Reshaping a nanobody interface, question by question

The target is a nuclear transport factor 2 family protein from Sphingomonadaceae: MSEDHILDRFFNSMQGCRTDIVRECLTEDAIVWHSFDRVAMTPDDVVKSWEAIAARYTETSVTDIRRQTTPTGFVQQHLFVVRAGDGPRKAWPVCVVVQIADGRIARLDEYIDLSGGFEPAEGDLVTPGL

The starting binder is a nanobody: QVQLQESGGGLVQAGGSLRLSCTVSGRIPFNFIMGWFRQAAGKGREFVAAMYWRGGIAYHTDSVKGRFTISKDSAKNTMYLQMNSLKPEDTAVYYCAHGFPLGDPSNDEDYDNWGQGTQVTVSS

Folding the sequences together gives this model.
């Protein structure tokens, strides 16, 4: 698992609820925002959110990553994949627009349609050729 | 674990109004979704409305848009359903539900905790 990229380091920190890594990836005044509730979350709010995710899901991952550099950061498309215990996996397509300052995430806006969740096939768990 | 208590149901004439309440207690998570579902006699449970608690984004099923409004009072940990212009077809047991925010707001299978229900009867 590569953690050379700031976004990989950030999203991979959900597995095992690595809240120290979450705080290292975010600037002190960072905002993380989701389209479904439109709440501007602080780093402390992100930690609480990831604690809640870890309490519900035993597996979390980000797969099928497509990333593009922008003048101020990145745009990334991926699947957000979760699993509770031995149950079926569930996935959502996601787009994040990310602003970087001092090598850390200053703003992350996540666009996700929560009604669009599906049970991924094995091919959905890898990055396809573009 | 959260606990839910509905109130405010009753008998009302067609065209009238009711306001349902759902009080949330217990260990309340940082963020969650709340929903209203209803079940008419002899029918399955159907989605009425839902709200993401933080941020307050709401969804309503088409048949109640413009007539029903979901809202909250965060200080009282209480969700409301204001039901206006009631029709006999709105007669049902109304349930509030609580769930994790990663799910389909309209799918009752994505909600974890349910209230006991409150009867709404709309006479013609």
């Amino acid at each position: 698992m590569s953690e050379d990229h700031i976004l990989d380091r950030f999203f991979n920190s959900m597995q095992g609820c690595r809240t120290d890594i979450v705080r290292e990836c975010l600037t002190e005044d960072a905002i993380v925002w989701h389209s479904f509730d439109r709440v501007a979350m602080t780093p402390d709010d992100v930690v609480k959110s990831w604690e809640a995710i870890a309490a519900r899901y035993t597996e979390t991952s980000v797969t099928d990553i497509r990333r593009q550099t922008t003048p101020t950061g990145f745009v990334q498309q991926h699947l957000f994949v979760v699993r509770a215990g031995d149950g079926p996996r569930k996935a959502w397509p996601v787009c994040v627009v990310v602003q970087i300052a001092d090598g850390r995430i200053a703003r992350l806006d996540e666009y996700i349609d929560l009604s669009g969740g599906f049970e991924p096939a094995e091919g959905d768990l890898v990055t396809p050729g573009l | 674990q959260v606990q839910l208590q509905e109130s405010g149901g009753g008998l009302v004439q067609a065209g009238g109004s009711l306001r349902l309440s759902c009080t949330v207690s217990g260990r309340i998570p940082f963020n969650f979704i709340m929903g209203w579902f209803r079940q008419a006699a002899g029918k399955g449970r159907e989605f009425v409305a839902a709200m993401y608690w933080r941020g307050g984004i709401a969804y309503h099923t088409d048949s109640v848009k413009g007539r029903f409004t979901i809202s909250k009072d965060s200080a009282k940990n209480t969700m409301y359903l204001q039901m206006n212009s009631l029709k006999p077809e709105d007669t049902a047991v109304y349930y509030c539900a609580h769930g994790f925010p990663l799910g389909d707001p309209s799918n009752d299978e994505d909600y974890d905790n349910w209230g006991q229900g409150t009867q709404v009867t709309v006479s013609s």

Residues are numbered sequentially along each chain, without an antibody numbering scheme. None of these binders was made or tested, and all structures and outcomes are computed.

The site on the target includes a loop stretch from Phe36 to Met41, a helical face from Asp45 to Arg56, neighbouring Tyr57, strand residues Phe80, Lys90 and Trp92, and loop residues Leu114 and Ser115. The nanobody meets it with all three CDR loops. Each design is built on, and compared with, the best so far, called the working design.

In CDR2, the binder's Tyr52 rests on the target's Phe36, Asp37 and Leu114, while Leu102 in CDR3 touches Phe80 and Trp92. Would Tyr52Asn + Leu102Trp mature affinity?

Result: No, predicted affinity erodes. Asn52 keeps only Asp37, while Trp102 reaches the target's His34, Phe36, Phe80, Ile112 and Leu114. Losing the tyrosine ring may outweigh that wider reach, though either replacement could be responsible.

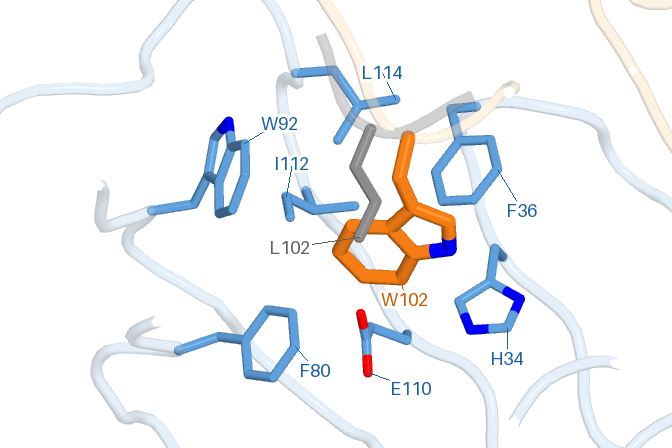
Leu102Trp near the target's Phe36, Phe80 and Trp92, with the old side chain gray, the new one orange and target residues blue. In every panel, a dashed line is a polar contact in that particular model; the discussion ignores those that don't recur across predictions.

The binder's Leu102 lies against Phe80 and Trp92, and its Asp104 against Ser115. Does Leu102Ile + Asp104Lys improve binding?

Result: No, a regression is predicted. Ile102 adds the target's Phe36, Ile112 and Leu114, but Lys104 finds no steady partner and the binder's Tyr52 loses Leu114. The charge reversal or isoleucine's different branching may unsettle the loop.

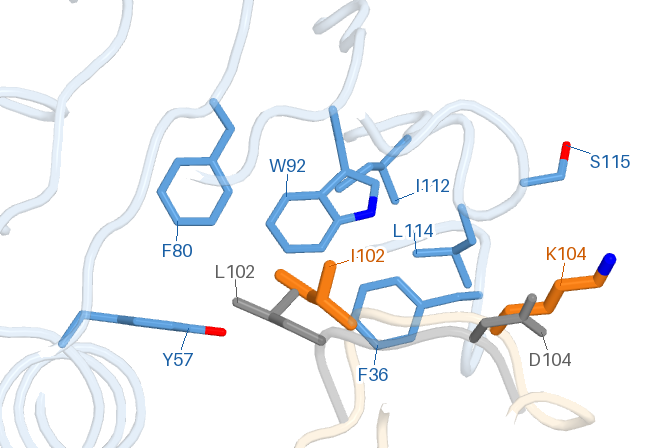
Leu102Ile + Asp104Lys with the target's Phe36, Phe80, Trp92 and Ser115.

Asp110, in the binder's CDR3, forms a salt bridge with the target's Lys90. Does Asp110Arg bring stronger binding?

Result: No, modelled binding weakens. Arg110 only grazes the target's Arg56, and the binder's Tyr52 slips off Leu114. The likely cost is trading a salt bridge for a positive charge near two positive target residues.

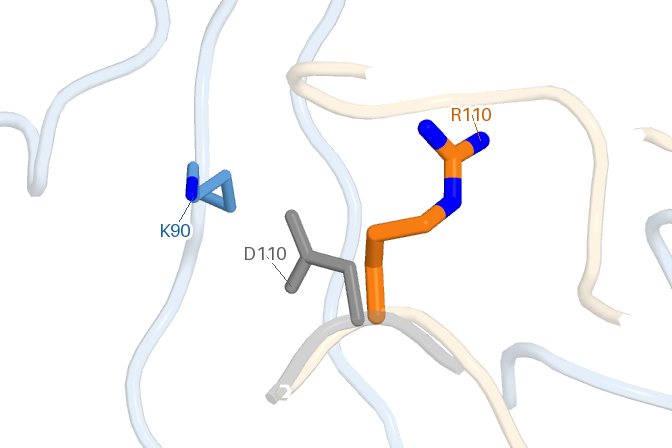
Asp110Arg beside the target's Lys90.

In CDR1, the binder's Phe30 leans on the target's Asp45 and Lys48, while Leu102 still meets Phe80 and Trp92. Does Phe30Arg + Leu102Met weaken or strengthen the grip?

Result: It weakens the predicted grip. Arg30 forms a salt bridge with Asp45, and Met102 touches Phe36, Phe80 and Leu114. However, the binder's Asp110 loses Lys90, its Phe100 loses Tyr57 and its Tyr52 loses Leu114. The new charge pair apparently cannot offset these losses.

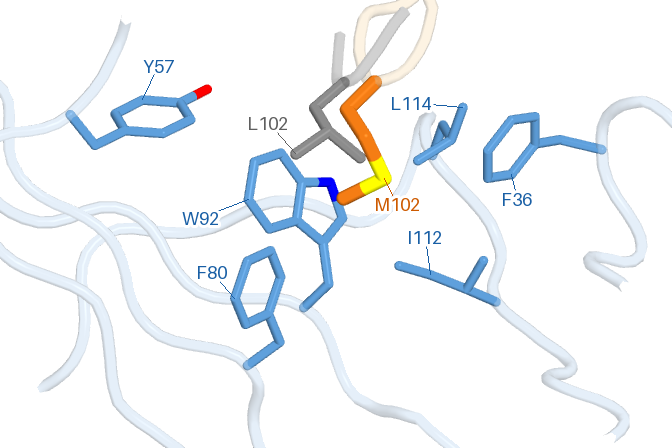
Leu102Met among the target's Phe36, Phe80, Trp92 and Leu114.

Return to the binder's Tyr52, lying across Phe36, Asp37 and Leu114. Is binding impaired by Tyr52Asn alone?

Result: Yes, predicted binding is impaired. Asn52 again holds only Asp37. A small polar amide probably cannot cover hydrophobic Phe36 and Leu114 as a ring does. This replacement could explain the first design's setback, leaving Leu102Trp itself unjudged.

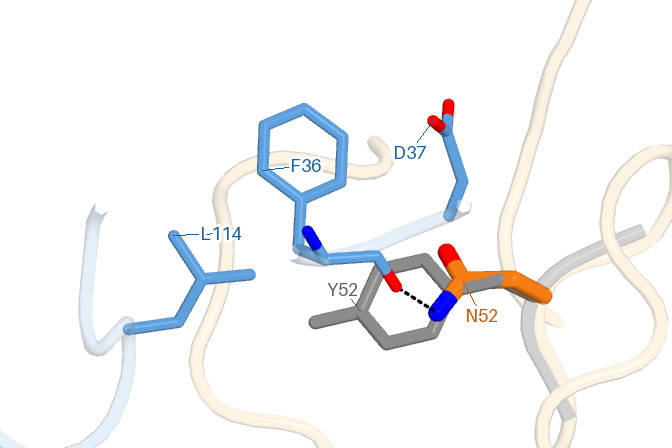
Tyr52Asn facing the target's Phe36, Asp37 and Leu114.

The binder's Pro101, in CDR3, only brushes the target's Phe36 and Leu114. Would Pro101Met count as affinity maturation?

Result: Yes, predicted affinity matures, and this becomes the working design. Met101 settles against Ser49 and Ile53 on the target's helix. Its long, flexible, nonpolar side chain probably fills space that proline cannot reach.

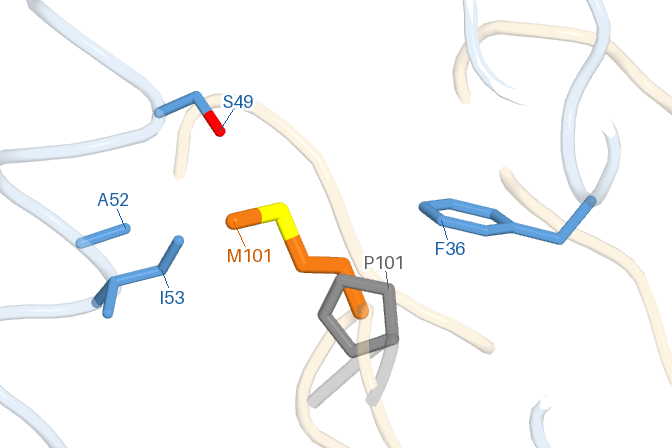
Pro101Met with the target's Phe36, Ser49, Ala52 and Ile53.

The binder's Phe30 now touches Met41 as well as Asp45 and Lys48, and its Ile57 in CDR2 touches Asp37 and Arg38. Is Phe30Leu + Ile57Phe an improvement?

Result: No, it is a computed regression. Leu30 gives up Met41, and Phe57 gives up Asp37. Leucine may be too small for its patch, or the ring at 57 may fit poorly.

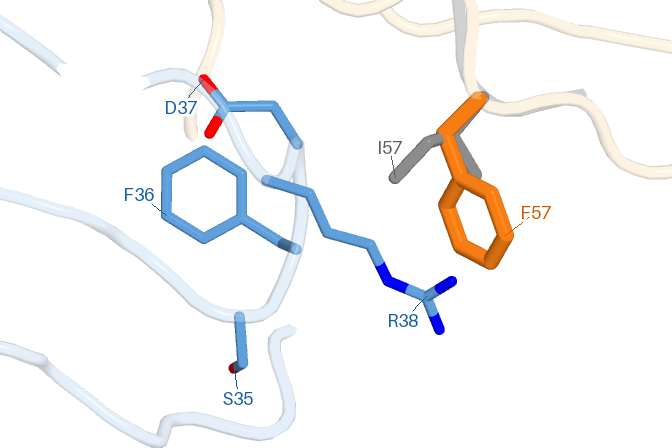
Ile57Phe beside the target's Phe36, Asp37 and Arg38.

Ile28, in the binder's CDR1, has no steady target contact, while Phe30 covers Met41, Asp45 and Lys48. Does Ile28Leu + Phe30Trp bind more strongly than the working design?

Result: Yes, stronger binding is predicted, and both replacements are carried forward. Trp30 keeps those three partners and adds Val39 and Ser49, although the binder's Tyr52 loses Leu114. Leu28 stays clear of the target. The broader ring is a plausible explanation, but an indirect contribution from Leu28 cannot be excluded.

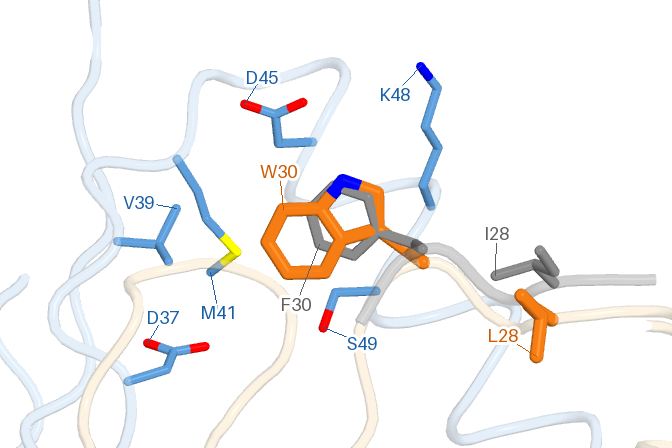
Ile28Leu + Phe30Trp with the target's Val39, Met41, Asp45, Lys48 and Ser49.

The binder's Ile33, also in CDR1, makes no lasting contact with the target. Which way does Ile33Val move the grip?

Result: Neither way; the predicted grip is essentially unchanged, so Ile33 stays. Val33 also lacks a partner, and removing one carbon here seems to matter little.

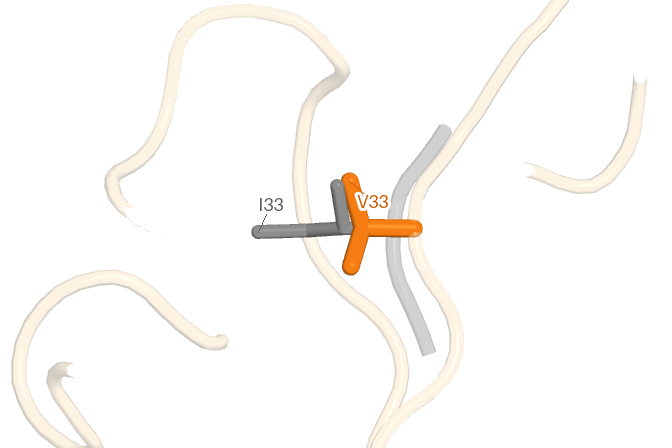
Ile33Val, with no target residue close enough to be drawn.

The binder's Asn31, in CDR1, hydrogen-bonds to the target's Asp37, and Asp104 touches Ser115. Does binding suffer with Asn31Thr + Asp104Glu?

Result: Yes, modelled binding suffers. Glu104 keeps Ser115, but Thr31 has no steady contact, and the binder's Trp30 loses Val39. Threonine may be too short to reach Asp37, though Glu104 could share the cost.

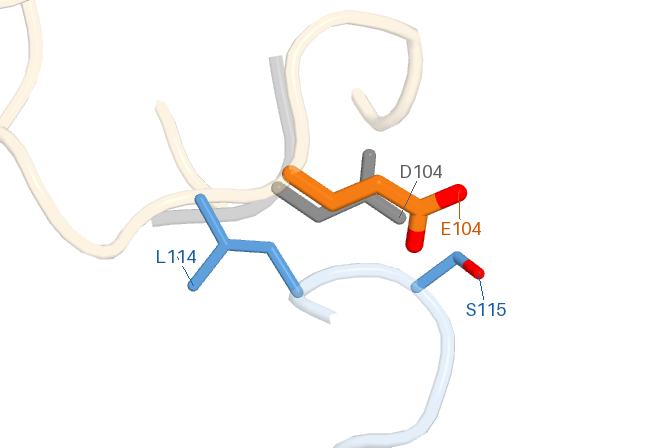
Asp104Glu near the target's Leu114 and Ser115.

In CDR3, the binder's Phe100 spans the target's Ala52, Ile53, Arg56 and Tyr57, while Met101 meets Ser49 and Ile53. Would Phe100Glu + Met101Leu be affinity-maturing?

Result: No, computed affinity erodes. Glu100 gains a salt bridge to Arg56 and a hydrogen bond to Tyr57 but leaves Ala52 and Ile53, and Leu101 touches only Phe36. The polar bonds probably fail to repay the lost nonpolar cover on the helix.

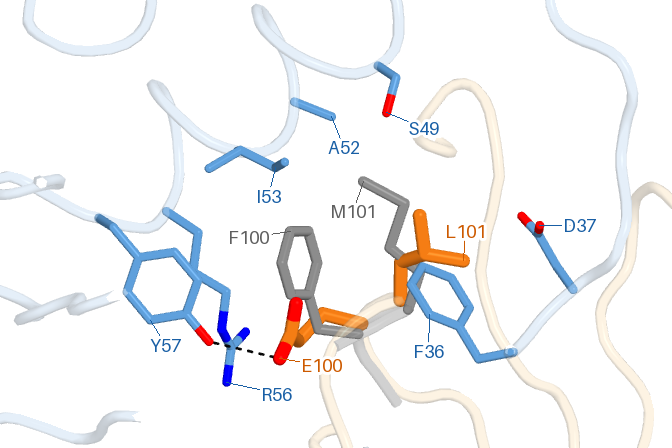
Phe100Glu + Met101Leu with the target's Phe36, Ile53, Arg56 and Tyr57.

The binder's Asn31 bonds to Asp37, and its Asp110 pairs with Lys90. Does Asn31Ser + Asp110Asn represent an improvement?

Result: No, the prediction is a regression. Ser31 finds no steady partner, neutral Asn110 hardly meets Lys90, and Trp30 again loses Val39. Two polar anchors are gone, and either loss could explain the outcome.

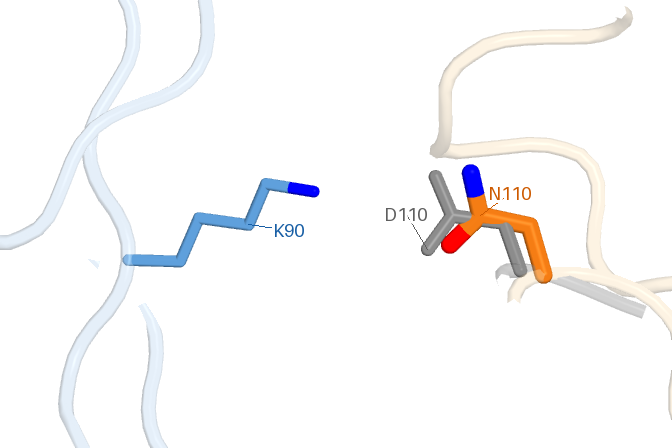
Asp110Asn beside the target's Lys90.

Ala58, in the binder's CDR2, has no regular contact with the target. Does Ala58Thr yield stronger binding?

Result: No, predicted binding roughly matches the working design, which keeps Ala58. Thr58 also stays off the target, so its hydroxyl presumably adds nothing to the interface.

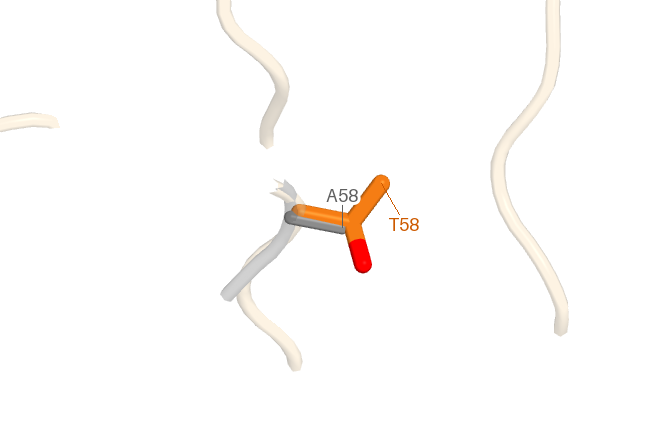
Ala58Thr, with no target residue near enough to appear.

The binder's Trp30 covers Val39, Met41, Asp45, Lys48 and Ser49, and its Met101 touches Ser49 and Ile53. Does Trp30Phe + Met101Tyr loosen or tighten the grip?

Result: It loosens the modelled grip. Phe30 loses Val39, and Tyr101 touches Phe36 and hydrogen-bonds to Ser49 but leaves Ile53. Gains elsewhere, including a salt bridge from the binder's Arg54 to Asp45, apparently do not offset the lost hydrophobic contacts.

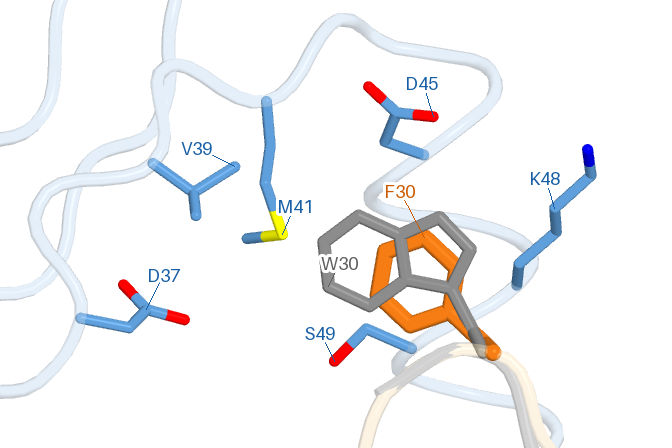
Trp30Phe with the target's Val39, Met41, Asp45 and Lys48.

The binder's Phe100 still spans Ala52, Ile53, Arg56 and Tyr57, and its Leu102 now rests on Phe36, Ile53 and Trp92. Is binding impaired by Phe100Asp + Leu102Met?

Result: Yes, it is predicted to be impaired. Like glutamate, Asp100 bonds to Arg56 and Tyr57 while abandoning Ala52 and Ile53. Met102 trades Ile53 for Phe80 and Leu114, and the binder's Met101 loses Ser49. Uncovering the helix again looks costly, though neither acid was tried alone.

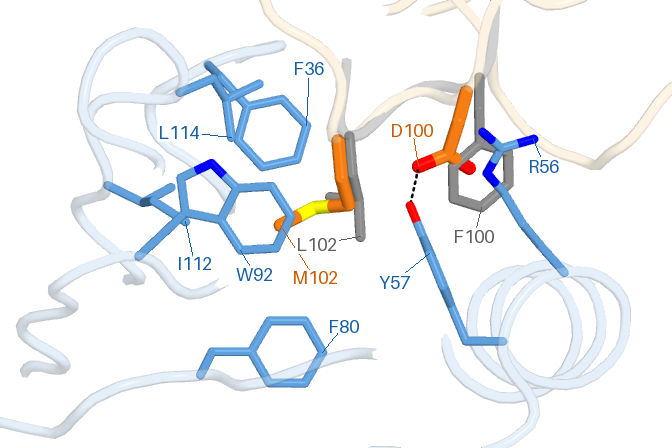
Phe100Asp + Leu102Met with the target's Phe36, Arg56, Tyr57, Phe80 and Trp92.

The binder's Asn31 hydrogen-bonds to Asp37, and its Tyr52 currently touches Phe36 and Asp37. Would Asn31Gln + Tyr52Trp mature affinity?

Result: Yes, predicted affinity matures, and both replacements join the working design. Gln31 keeps the hydrogen bond, and Trp52 reaches Leu114 as well as Phe36 and Asp37. The binder's Leu102 also gains Leu114, while Trp30 loses Ser49 but hydrogen-bonds to Asp45. A larger ring beside a preserved amide plausibly fits better, though the credit cannot be divided.

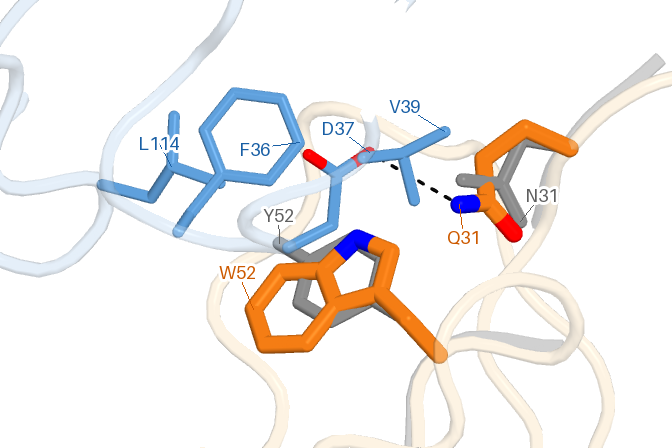
Asn31Gln + Tyr52Trp with the target's Phe36, Asp37, Val39 and Leu114.

The best design carries Ile28Leu + Phe30Trp + Asn31Gln + Tyr52Trp + Pro101Met. It is predicted to bind far better than the start, with a confidently modelled interface.

Its sequence is: QVQLQESGGGLVQAGGSLRLSCTVSGRLPWQFIMGWFRQAAGKGREFVAAMWWRGGIAYHTDSVKGRFTISKDSAKNTMYLQMNSLKPEDTAVYYCAHGFMLGDPSNDEDYDNWGQGTQVTVSS

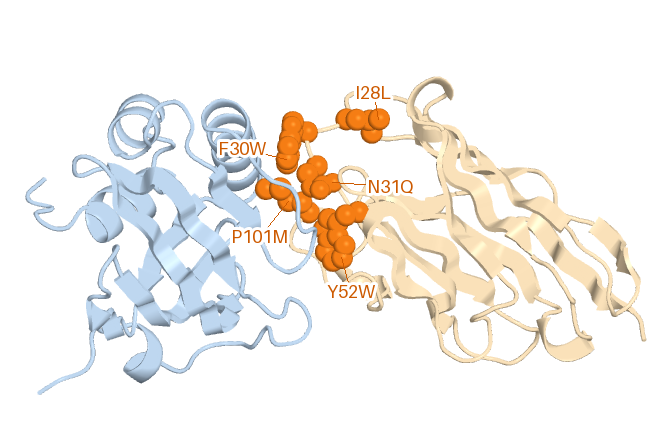
The whole final complex, with the target pale blue, the binder pale orange and side chains that differ from the start as orange spheres.

What does this target want? The predictions favor broad nonpolar coverage. That means tryptophan at binder position 30 over the target's Val39, Met41, Asp45 and Lys48, and a large aromatic at 52 over Phe36 and Leu114. In CDR3, they favor Phe100 and flexible Met101 against the helix around Ile53, with Leu102 alongside.

They also favor keeping the polar anchors: an amide at binder position 31 for the target's Asp37, and an acid at 110 for Lys90. The best design retains Ile57 against Asp37 and Arg38, Asp104 against Ser115, and Asp112, never varied, in a salt bridge with Arg56.

The clearest things to avoid are a small polar residue at 52 and a positive charge at 110. Designs that shorten residue 31, or swap the rings at 30 or 100 for charges, also fare worse in prediction, though always alongside another replacement. Small changes at 33 and 58 offer no computed gain.